# Fitting an antibody to a bacterial mRNA interferase

The starting design is an antibody Fv that sits against a bacterial mRNA interferase. Its heavy chain covers a short helix, while its light chain reaches from that helix across the target's N-terminus. The structures here are predictions, and every verdict on binding is computed from their interfaces rather than measured.

Target: MSTLKWAIMEANLDPVVGAEQKGSRPVLVVSNEEFNQIMPNVTIIPLTSTKRRLYPSEVLLSRGIAGQPLDSIAMIHQVRTISKMRLGNRLGYLTDLQIRVAVNEAIKEHFDLA

Starting design: VH: QVQLQESGPGLVKPSETLSLTCTVSGFSVSNAYLHWVRQAPGKGLEWLGVISGSGFSKYNTPFTSRLTISVDTSKNQFSLKLSSVTAADTAVYYCARGRDGALGHWGQGTLVTVSS VL: EIVLTQSPDFQSVTPKEKVTITCRASQSVYQSLHWYQQKPDQSPKLLIKHSSQLVSGIPSRFSGSGSGTDFTLTINSLEAEDAATYYCQQNSHAPKTFGQGTKLEIK

Structure prediction before any mutation:
């Protein structure tokens, strides 16, 4: 199993209810790699290429970041633990340190962590 | 400050079980990942396995039939048992804390010699 | 299992020189490659994680680079205290594996 933290993976998020992000789409894996190596689940943040203003708890990934062809929005408020069985192909890998910091800060802010 | 310390017998007879304990201070084993790594004299490092504070473990393939890693959260300790040892199991044994895919904190290591 | 091959196995070096150690993986490990220093009779010490991220408290003369299969540890101005054996380690594929080590000695 390849390392998953900071990978952008295709994932099938269905079924869902209400305002939950649905469908097969890119997701950013954010669970720690020790967990990822032992457990059958991962924690992910869905991405959307929808052009719109950012909501609270979102981070913009500009076109070309992590191999993504369009501007993408990482929706931290849609963070979800899913089975690895939902994962499809590897689409990219987030190497940009400033964006990693931004994602981590958005997680902290969303959960009221210091 | 984070500290890990291995303890156990330094001499084990062939065919018997090697048993070691890692005593941890400066963090709780409950939410940590503890690894065992060994180094035969004059040789490189060999990863043996990992356990979480909740008791989920994974072992390196050659050791799956002989190795047991356990955790005791009340004592803040992890342990290793390696059964049916031979001279090939002579090594310095380290416990280490895993984080972010790397091993950031290591014990001092303890030499275990397998000899008649 | 991922095999990591380091080069050179041994190098005798002069203080203040630049030293380069390489690590080659048998298949891509992406950036999940870490470097350790081990001095005689001591446990390994993590220097660099994720190919290029210097660990807090490690001198800035140490740096790392690479991705995929080819990685480099660099010591820009060697100091006498840097005489040690250096290991790379991958965490891309279970099980974790280490390179065979590179021993640096001071001339």
């Amino acid at each position: 199993m390849s390392t998953l933290k900071w990978a952008i993976m295709e994932a099938n998020l269905d079924p869902v209810v209400g305002a939950e992000q649905k469908g097969s789409r890119p997701v950013l894996v954010v669970s720690n790699e020790e967990f990822n190596q032992i457990m059958p689940n991962v924690t992910i943040i869905p991405l959307t290429s929808t052009k719109r203003r950012l909501y609270p708890s979102e981070v913009l990934l500009s076109r070309g970041i992590a191999g993504q062809p369009l501007d993408s929005i990482a929706m931290i408020h849609q963070v979800r633990t899913i089975s690895k069985m939902r994962l499809g192909n590897r689409l990219g890998y987030l190497t940009d340190l400033q964006i990693r910091v931004a994602v981590n800060e958005a997680i902290k802010e969303h959960f009221d962590l210091a | 400050q984070v500290q890990l310390q291995e303890s156990g017998p330094g001499l084990v007879k062939p065919s018997e079980t090697l048993s070691l304990t890692c005593t941890v201070s400066g963090f709780s084993v409950s939410n940590a990942y503890l690894h065992w790594v060994r180094q035969a004299p004059g040789k490189g490092l060999e990863w043996l396995g990992v356990i979480s504070g909740s008791g989920f473990s994974k072992y390196n393939t050659p050791f799956t039939s002989r190795l047991t890693i356990s955790v005791d959260t009340s004592k803040n300790q992890f342990s290793l048992k390696l059964s049916s040892v031979t001279a090939a199991d002579t090594a310095v044994y380290y416990c280490a804390r895993g984080r972010d895919g790397a091993l950031g904190h290591w014990g001092q290591g303890t030499l275990v010699t397998v000899s008649s | 299992e991922i095999v990591l091959t380091q080069s050179p196995d041994f190098q005798s070096v002069t203080p203040k020189e630049k030293v380069t150690i390489t690590c080659r993986a048998s298949q891509s490990v992406y950036q999940s490659l870490h470097w350790y220093q081990q001095k005689p009779d001591q446990s390994p010490k993590l220097l660099i994680k994720h190919s290029s991220q210097l660990v807090s408290g490690i001198p800035s003369r140490f740096s790392g680079s690479g991705s995929g299969t080819d990685f480099t540890l660099t010591i820009n101005s060697l100091e006498a205290e840097d005489a040690a054996t250096y290991y790379c380690q991958q965490n891309s594929h279970a099980p974790k594996t280490f390179g065979q080590g590179t021993k640096l000695e001071i001339k």

Binder residues carry H: or L: for the heavy or light chain, and target residues have no prefix. Numbering runs sequentially along each chain.

H:Tyr33, H:Val50 and H:Phe56 together cover Glu34, Phe35, Ile38 and Met39, while H:His35 and L:Lys96 make polar contacts with Glu34. L:Tyr30 rests against Ser2 and Arg90, and L:Ser92 pairs its backbone with that of Thr3. Each mutant is compared with the parent sequence, meaning the best design so far, and only a mutant that ranks better is carried forward.

## 1. What does asparagine in place of H:Tyr33 do?

This CDR-H1 tyrosine lies against Glu34, Phe35 and Ile38.

Result: The mutant ranks worse and cannot be placed reliably on the target. A small polar amide is probably poor cover for this largely hydrophobic patch.

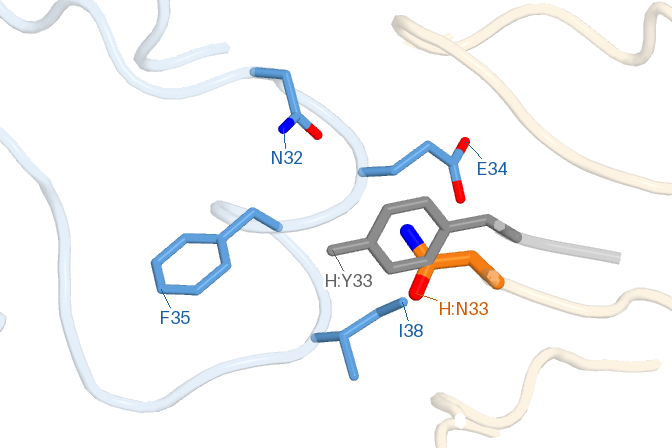
Asparagine (orange) in place of H:Tyr33 (gray), with target residues Glu34, Phe35 and Ile38 in blue. Only one of the repeated predictions is pictured each time, with dashes for its possible hydrogen bonds; only those that persist from model to model count as bonds in the text.

## 2. What about aspartate in place of L:Gln31 and serine in place of L:Asn91?

The CDR-L1 glutamine touches Thr95, and the CDR-L3 asparagine hydrogen-bonds to Gln37 through its backbone.

Result: The pair ranks better and enters the parent sequence. L:Asp31 forms a salt bridge with Arg100 and lies against Tyr93, hydrogen-bonding to it, while L:Ser91 keeps the backbone bond. Elsewhere, the H:Gly101 backbone bonds to Glu34. Charge pairing is a plausible explanation, though neither substitution is tested alone.

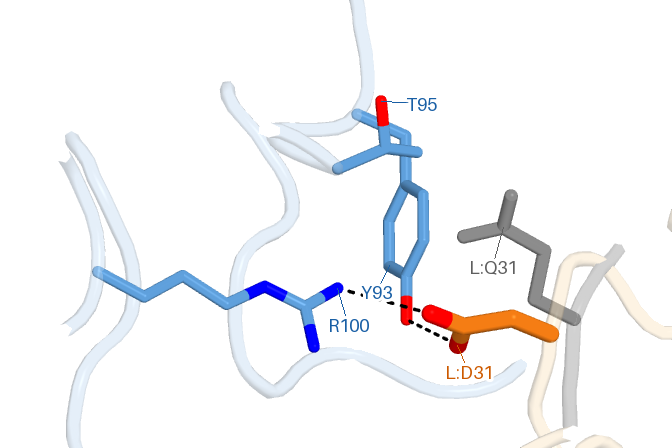
Aspartate in place of L:Gln31, with Tyr93, Thr95 and Arg100.

## 3. How does histidine fare in place of H:Tyr33?

The tyrosine ring spans Glu34, Phe35 and Ile38 on the helix.

Result: This is a far poorer predicted binder, with no dependable placement. A ring alone seems insufficient, perhaps because histidine's is smaller and more polar.

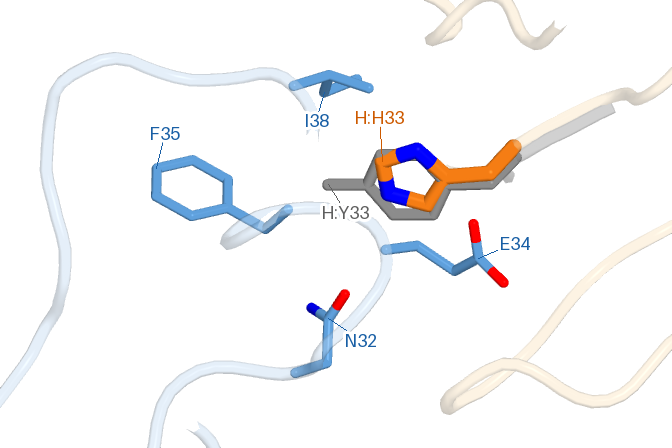
Histidine in place of H:Tyr33, with Glu34, Phe35 and Ile38.

## 4. What happens with leucine in place of L:Ser92?

This CDR-L3 serine nestles against Thr3, their backbones joined by a hydrogen bond.

Result: Leucine ranks far worse, and its contacts are uncertain. Its branched bulk may hold the two backbones apart.

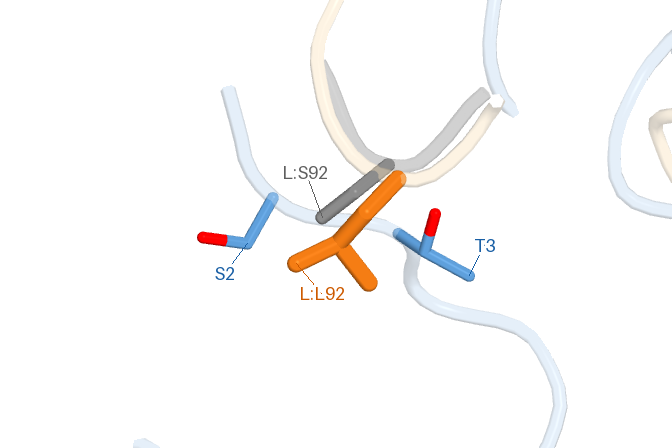
Leucine in place of L:Ser92, with Ser2 and Thr3.

## 5. What does lysine in place of L:His93 change?

The histidine, also in CDR-L3, leans on Ser2.

Result: Lysine is predicted to be helpful and joins the parent sequence. It only grazes Gln37, but L:Ser32 and L:Ser92 gain hydrogen bonds to Thr3. The benefit may be indirect, with the light chain settling better along the N-terminus once the ring is gone.

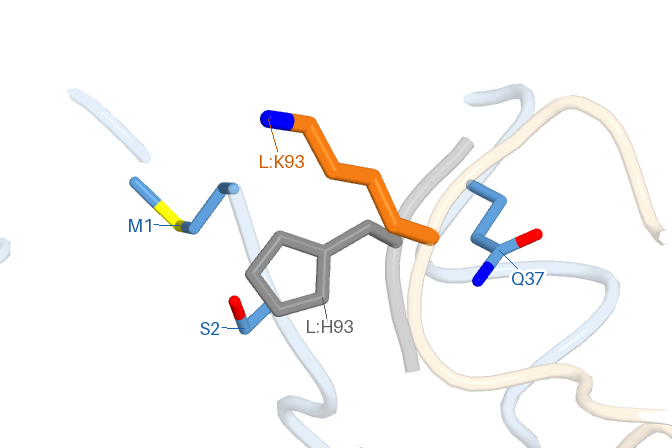
Lysine in place of L:His93, with Met1, Ser2 and Gln37.

## 6. What about glycine in place of H:Asp100 and glutamate in place of L:Asp31?

H:Asp100, in CDR-H3, forms a salt bridge with Lys5, touches Asn32 and bonds to the Glu33 backbone. L:Asp31 engages Tyr93 and Arg100.

Result: The ranking hardly moves, so the parent sequence stays. L:Glu31 preserves the aspartate's interactions, suggesting that either acid suits this spot. The salt bridges to Lys5 and Glu34 disappear, possibly offset by new backbone hydrogen bonds from H:Arg99 to Glu34 and L:Ala94 to Gln37.

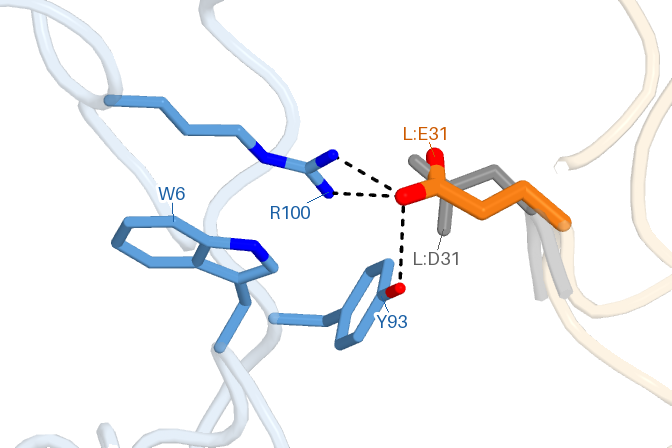
Glutamate in place of L:Asp31, with Trp6, Tyr93 and Arg100.

## 7. How does tryptophan fare in place of L:Asp31?

The aspartate hydrogen-bonds to Tyr93 and pairs with the positive Arg100.

Result: Tryptophan is predicted to be very harmful, and no trustworthy arrangement emerges. It cannot form the salt bridge and may crowd the site.

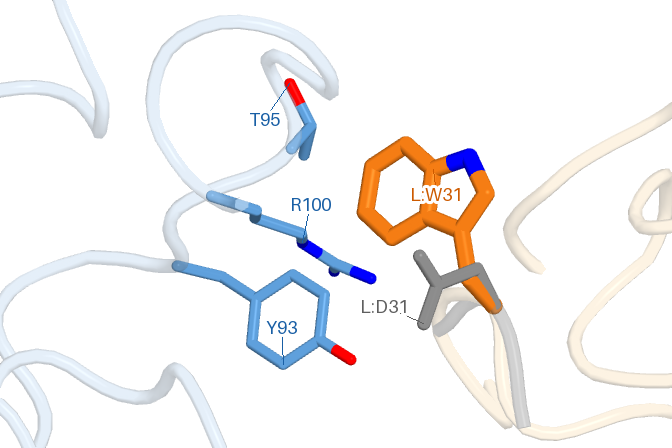
Tryptophan in place of L:Asp31, with Tyr93, Thr95 and Arg100.

## 8. What follows from threonine in place of H:Asp100 and tyrosine in place of L:Ser92?

The aspartate contacts Lys5, Asn32 and Glu33. The serine now hydrogen-bonds to both Thr3 and Gln37.

Result: The mutant ranks far worse, with its position on the target unresolved. Leucine's earlier showing makes bulk at L:92 the likelier cause, but threonine could contribute.

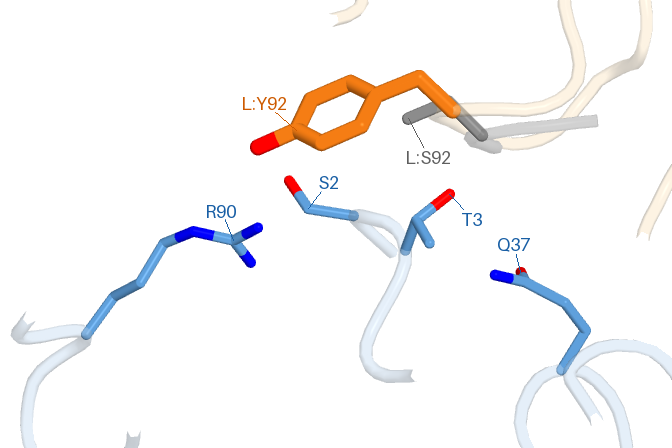
Tyrosine in place of L:Ser92, with Ser2, Thr3, Gln37 and Arg90.

## 9. What does methionine in place of H:Tyr33 do?

Tyrosine presents a flat face to Glu34, Phe35 and Ile38.

Result: Methionine makes a poorer predicted binder. It reaches the same residues, so the contacts alone do not explain the drop. A flexible chain may cover them less snugly than a rigid ring.

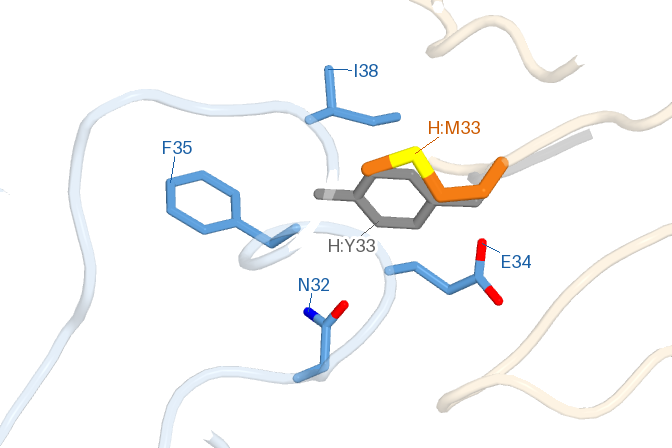
Methionine in place of H:Tyr33, with Glu34, Phe35 and Ile38.

## 10. What happens with tyrosine in place of L:Lys96?

This CDR-L3 lysine forms a salt bridge with Glu34.

Result: The substitution is predicted to be harmless, without improving on the parent sequence. Tyrosine rests against Gln37 and hydrogen-bonds to it, while the CDR-H3 backbone gains bonds to Glu34. These may balance the lost salt bridge and the approach of the negative H:Asp100 to Glu34.

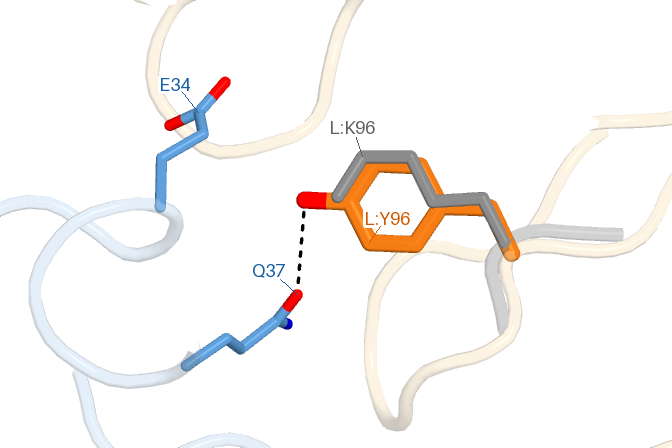
Tyrosine in place of L:Lys96, with Glu34 and Gln37.

## 11. What about phenylalanine in place of H:Ala102 and asparagine in place of L:Lys93?

The CDR-H3 alanine just brushes Glu34, as the lysine does Gln37.

Result: The pair ranks about level with the parent sequence. Both new side chains make only glancing contact, which may explain the tolerance. A positive charge at L:93 appears dispensable.

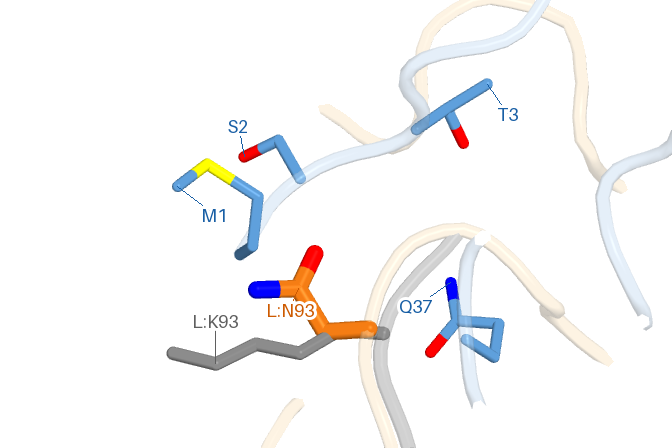
Asparagine in place of L:Lys93, with Met1, Ser2, Thr3 and Gln37.

## 12. What does valine in place of H:Gly98 change?

This CDR-H3 glycine scarcely reaches Glu34.

Result: Predicted binding is essentially unchanged. Valine presses against Glu34, but H:Asp100 loses its packing on Lys5 and Asn32 and its bond to Glu33. The gain and losses probably cancel.

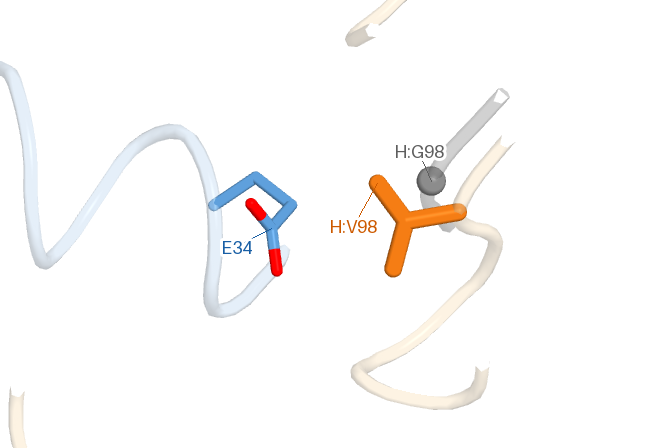
Valine in place of H:Gly98, with Glu34.

## 13. How does serine fare in place of H:Asp100?

The aspartate pairs with Lys5 and also contacts Asn32 and Glu33.

Result: Serine is predicted to be harmless, with no gain. It only skims those residues, and L:Lys96 trades Glu34 for Gln37. A new bond from the H:Arg99 backbone to Glu34 may compensate.

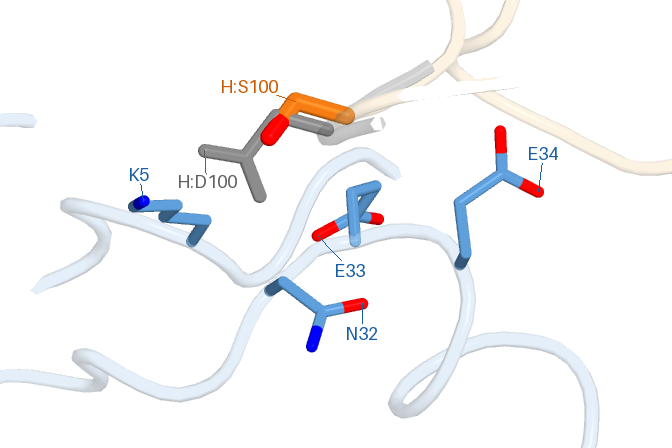
Serine in place of H:Asp100, with Lys5, Asn32, Glu33 and Glu34.

## 14. What follows from arginine in place of H:Tyr33 and valine in place of H:Phe56?

The tyrosine covers Glu34, Phe35 and Ile38, and the CDR-H2 phenylalanine covers Ile38 and Met39.

Result: Together they rank far worse. Valine keeps the phenylalanine's partners, but arginine retains only Glu34. Poorer cover of the hydrophobic patch is a likely cause, although the substitutions' effects cannot be separated.

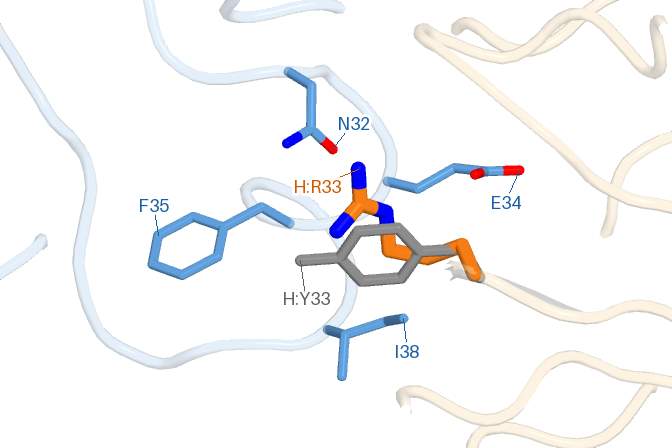
Arginine in place of H:Tyr33, with Glu34, Phe35 and Ile38.

## 15. What does valine in place of L:Ser91 do?

The serine hydrogen-bonds to Gln37 through its backbone.

Result: The mutant ranks about the same. That bond survives, while L:Lys96 again switches from Glu34 to Gln37. A backbone contact presumably leaves some freedom in the choice of side chain.

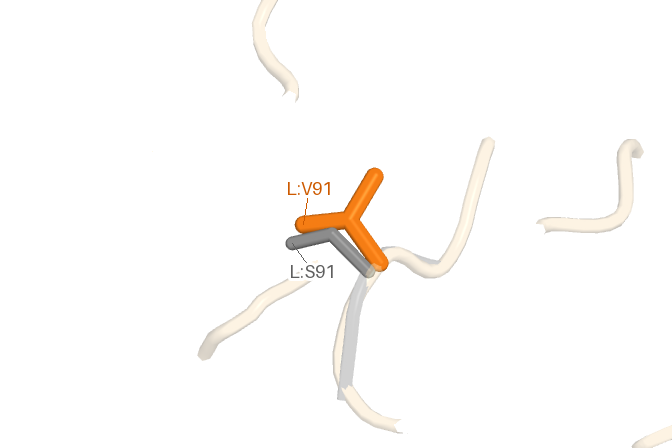
Valine in place of L:Ser91.

## 16. What happens with leucine in place of L:Ala94?

This CDR-L3 alanine makes only faint contact with Gln37.

Result: Leucine gives a better predicted binder, which becomes the parent sequence. It fits against Gln37, while L:Lys93 now meets Met1 and Ser2, and H:Lys58 meets Ile38. The longer side chain probably fills space that alanine leaves open.

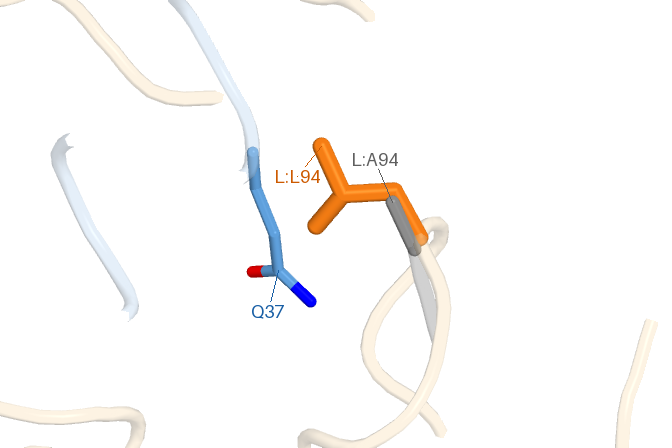
Leucine in place of L:Ala94, with Gln37.

## 17. What about histidine in place of L:Tyr30 and tyrosine in place of L:Leu94?

The CDR-L1 tyrosine lies against Ser2, Arg90 and Tyr93 and hydrogen-bonds to Arg90. The leucine rests on Gln37.

Result: The combination is predicted to be very harmful. L:His30 keeps only Tyr93, while L:Tyr94 still touches Gln37, and the heavy chain loses contacts at H:Lys58 and H:Asp100. Shorter reach at L:30, extra bulk at L:94 or both could be responsible.

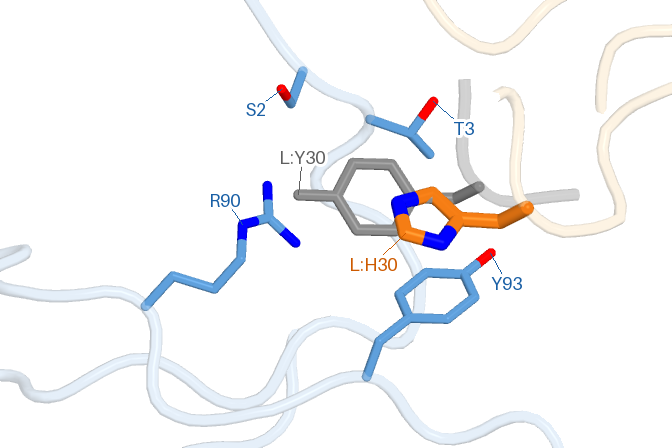
Histidine in place of L:Tyr30, with Ser2, Thr3, Arg90 and Tyr93.

## What this target wants

Mutant 16 is the best overall and ranks far better than the start. It carries L:Asp31, L:Ser91, L:Lys93 and L:Leu94, with the heavy chain unchanged.

Final design: VH: QVQLQESGPGLVKPSETLSLTCTVSGFSVSNAYLHWVRQAPGKGLEWLGVISGSGFSKYNTPFTSRLTISVDTSKNQFSLKLSSVTAADTAVYYCARGRDGALGHWGQGTLVTVSS VL: EIVLTQSPDFQSVTPKEKVTITCRASQSVYDSLHWYQQKPDQSPKLLIKHSSQLVSGIPSRFSGSGSGTDFTLTINSLEAEDAATYYCQQSSKLPKTFGQGTKLEIK

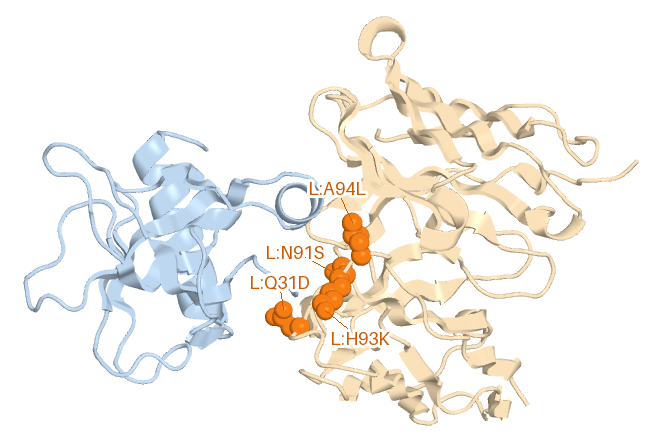
The final complex, with the target in pale blue, the binder in pale orange and side chains that differ from the start as orange spheres.

Over the helix, the predictions favor tyrosine at H:33 to cover Phe35 and Ile38, and leucine at L:94 against Gln37. Along the N-terminus they favor a small, hydrogen-bonding serine at L:92, and lysine over histidine at L:93. The best-ranked designs also place an acid at L:31, facing Tyr93 and Arg100, and keep tyrosine at L:30 beside Arg90.

There is more latitude at L:91, L:96, H:98, H:100 and H:102, where even a lost salt bridge can be tolerated when other contacts form. The choices to avoid, by these predictions, are smaller or more flexible replacements for H:Tyr33, bulky side chains at L:92 and tryptophan at L:31.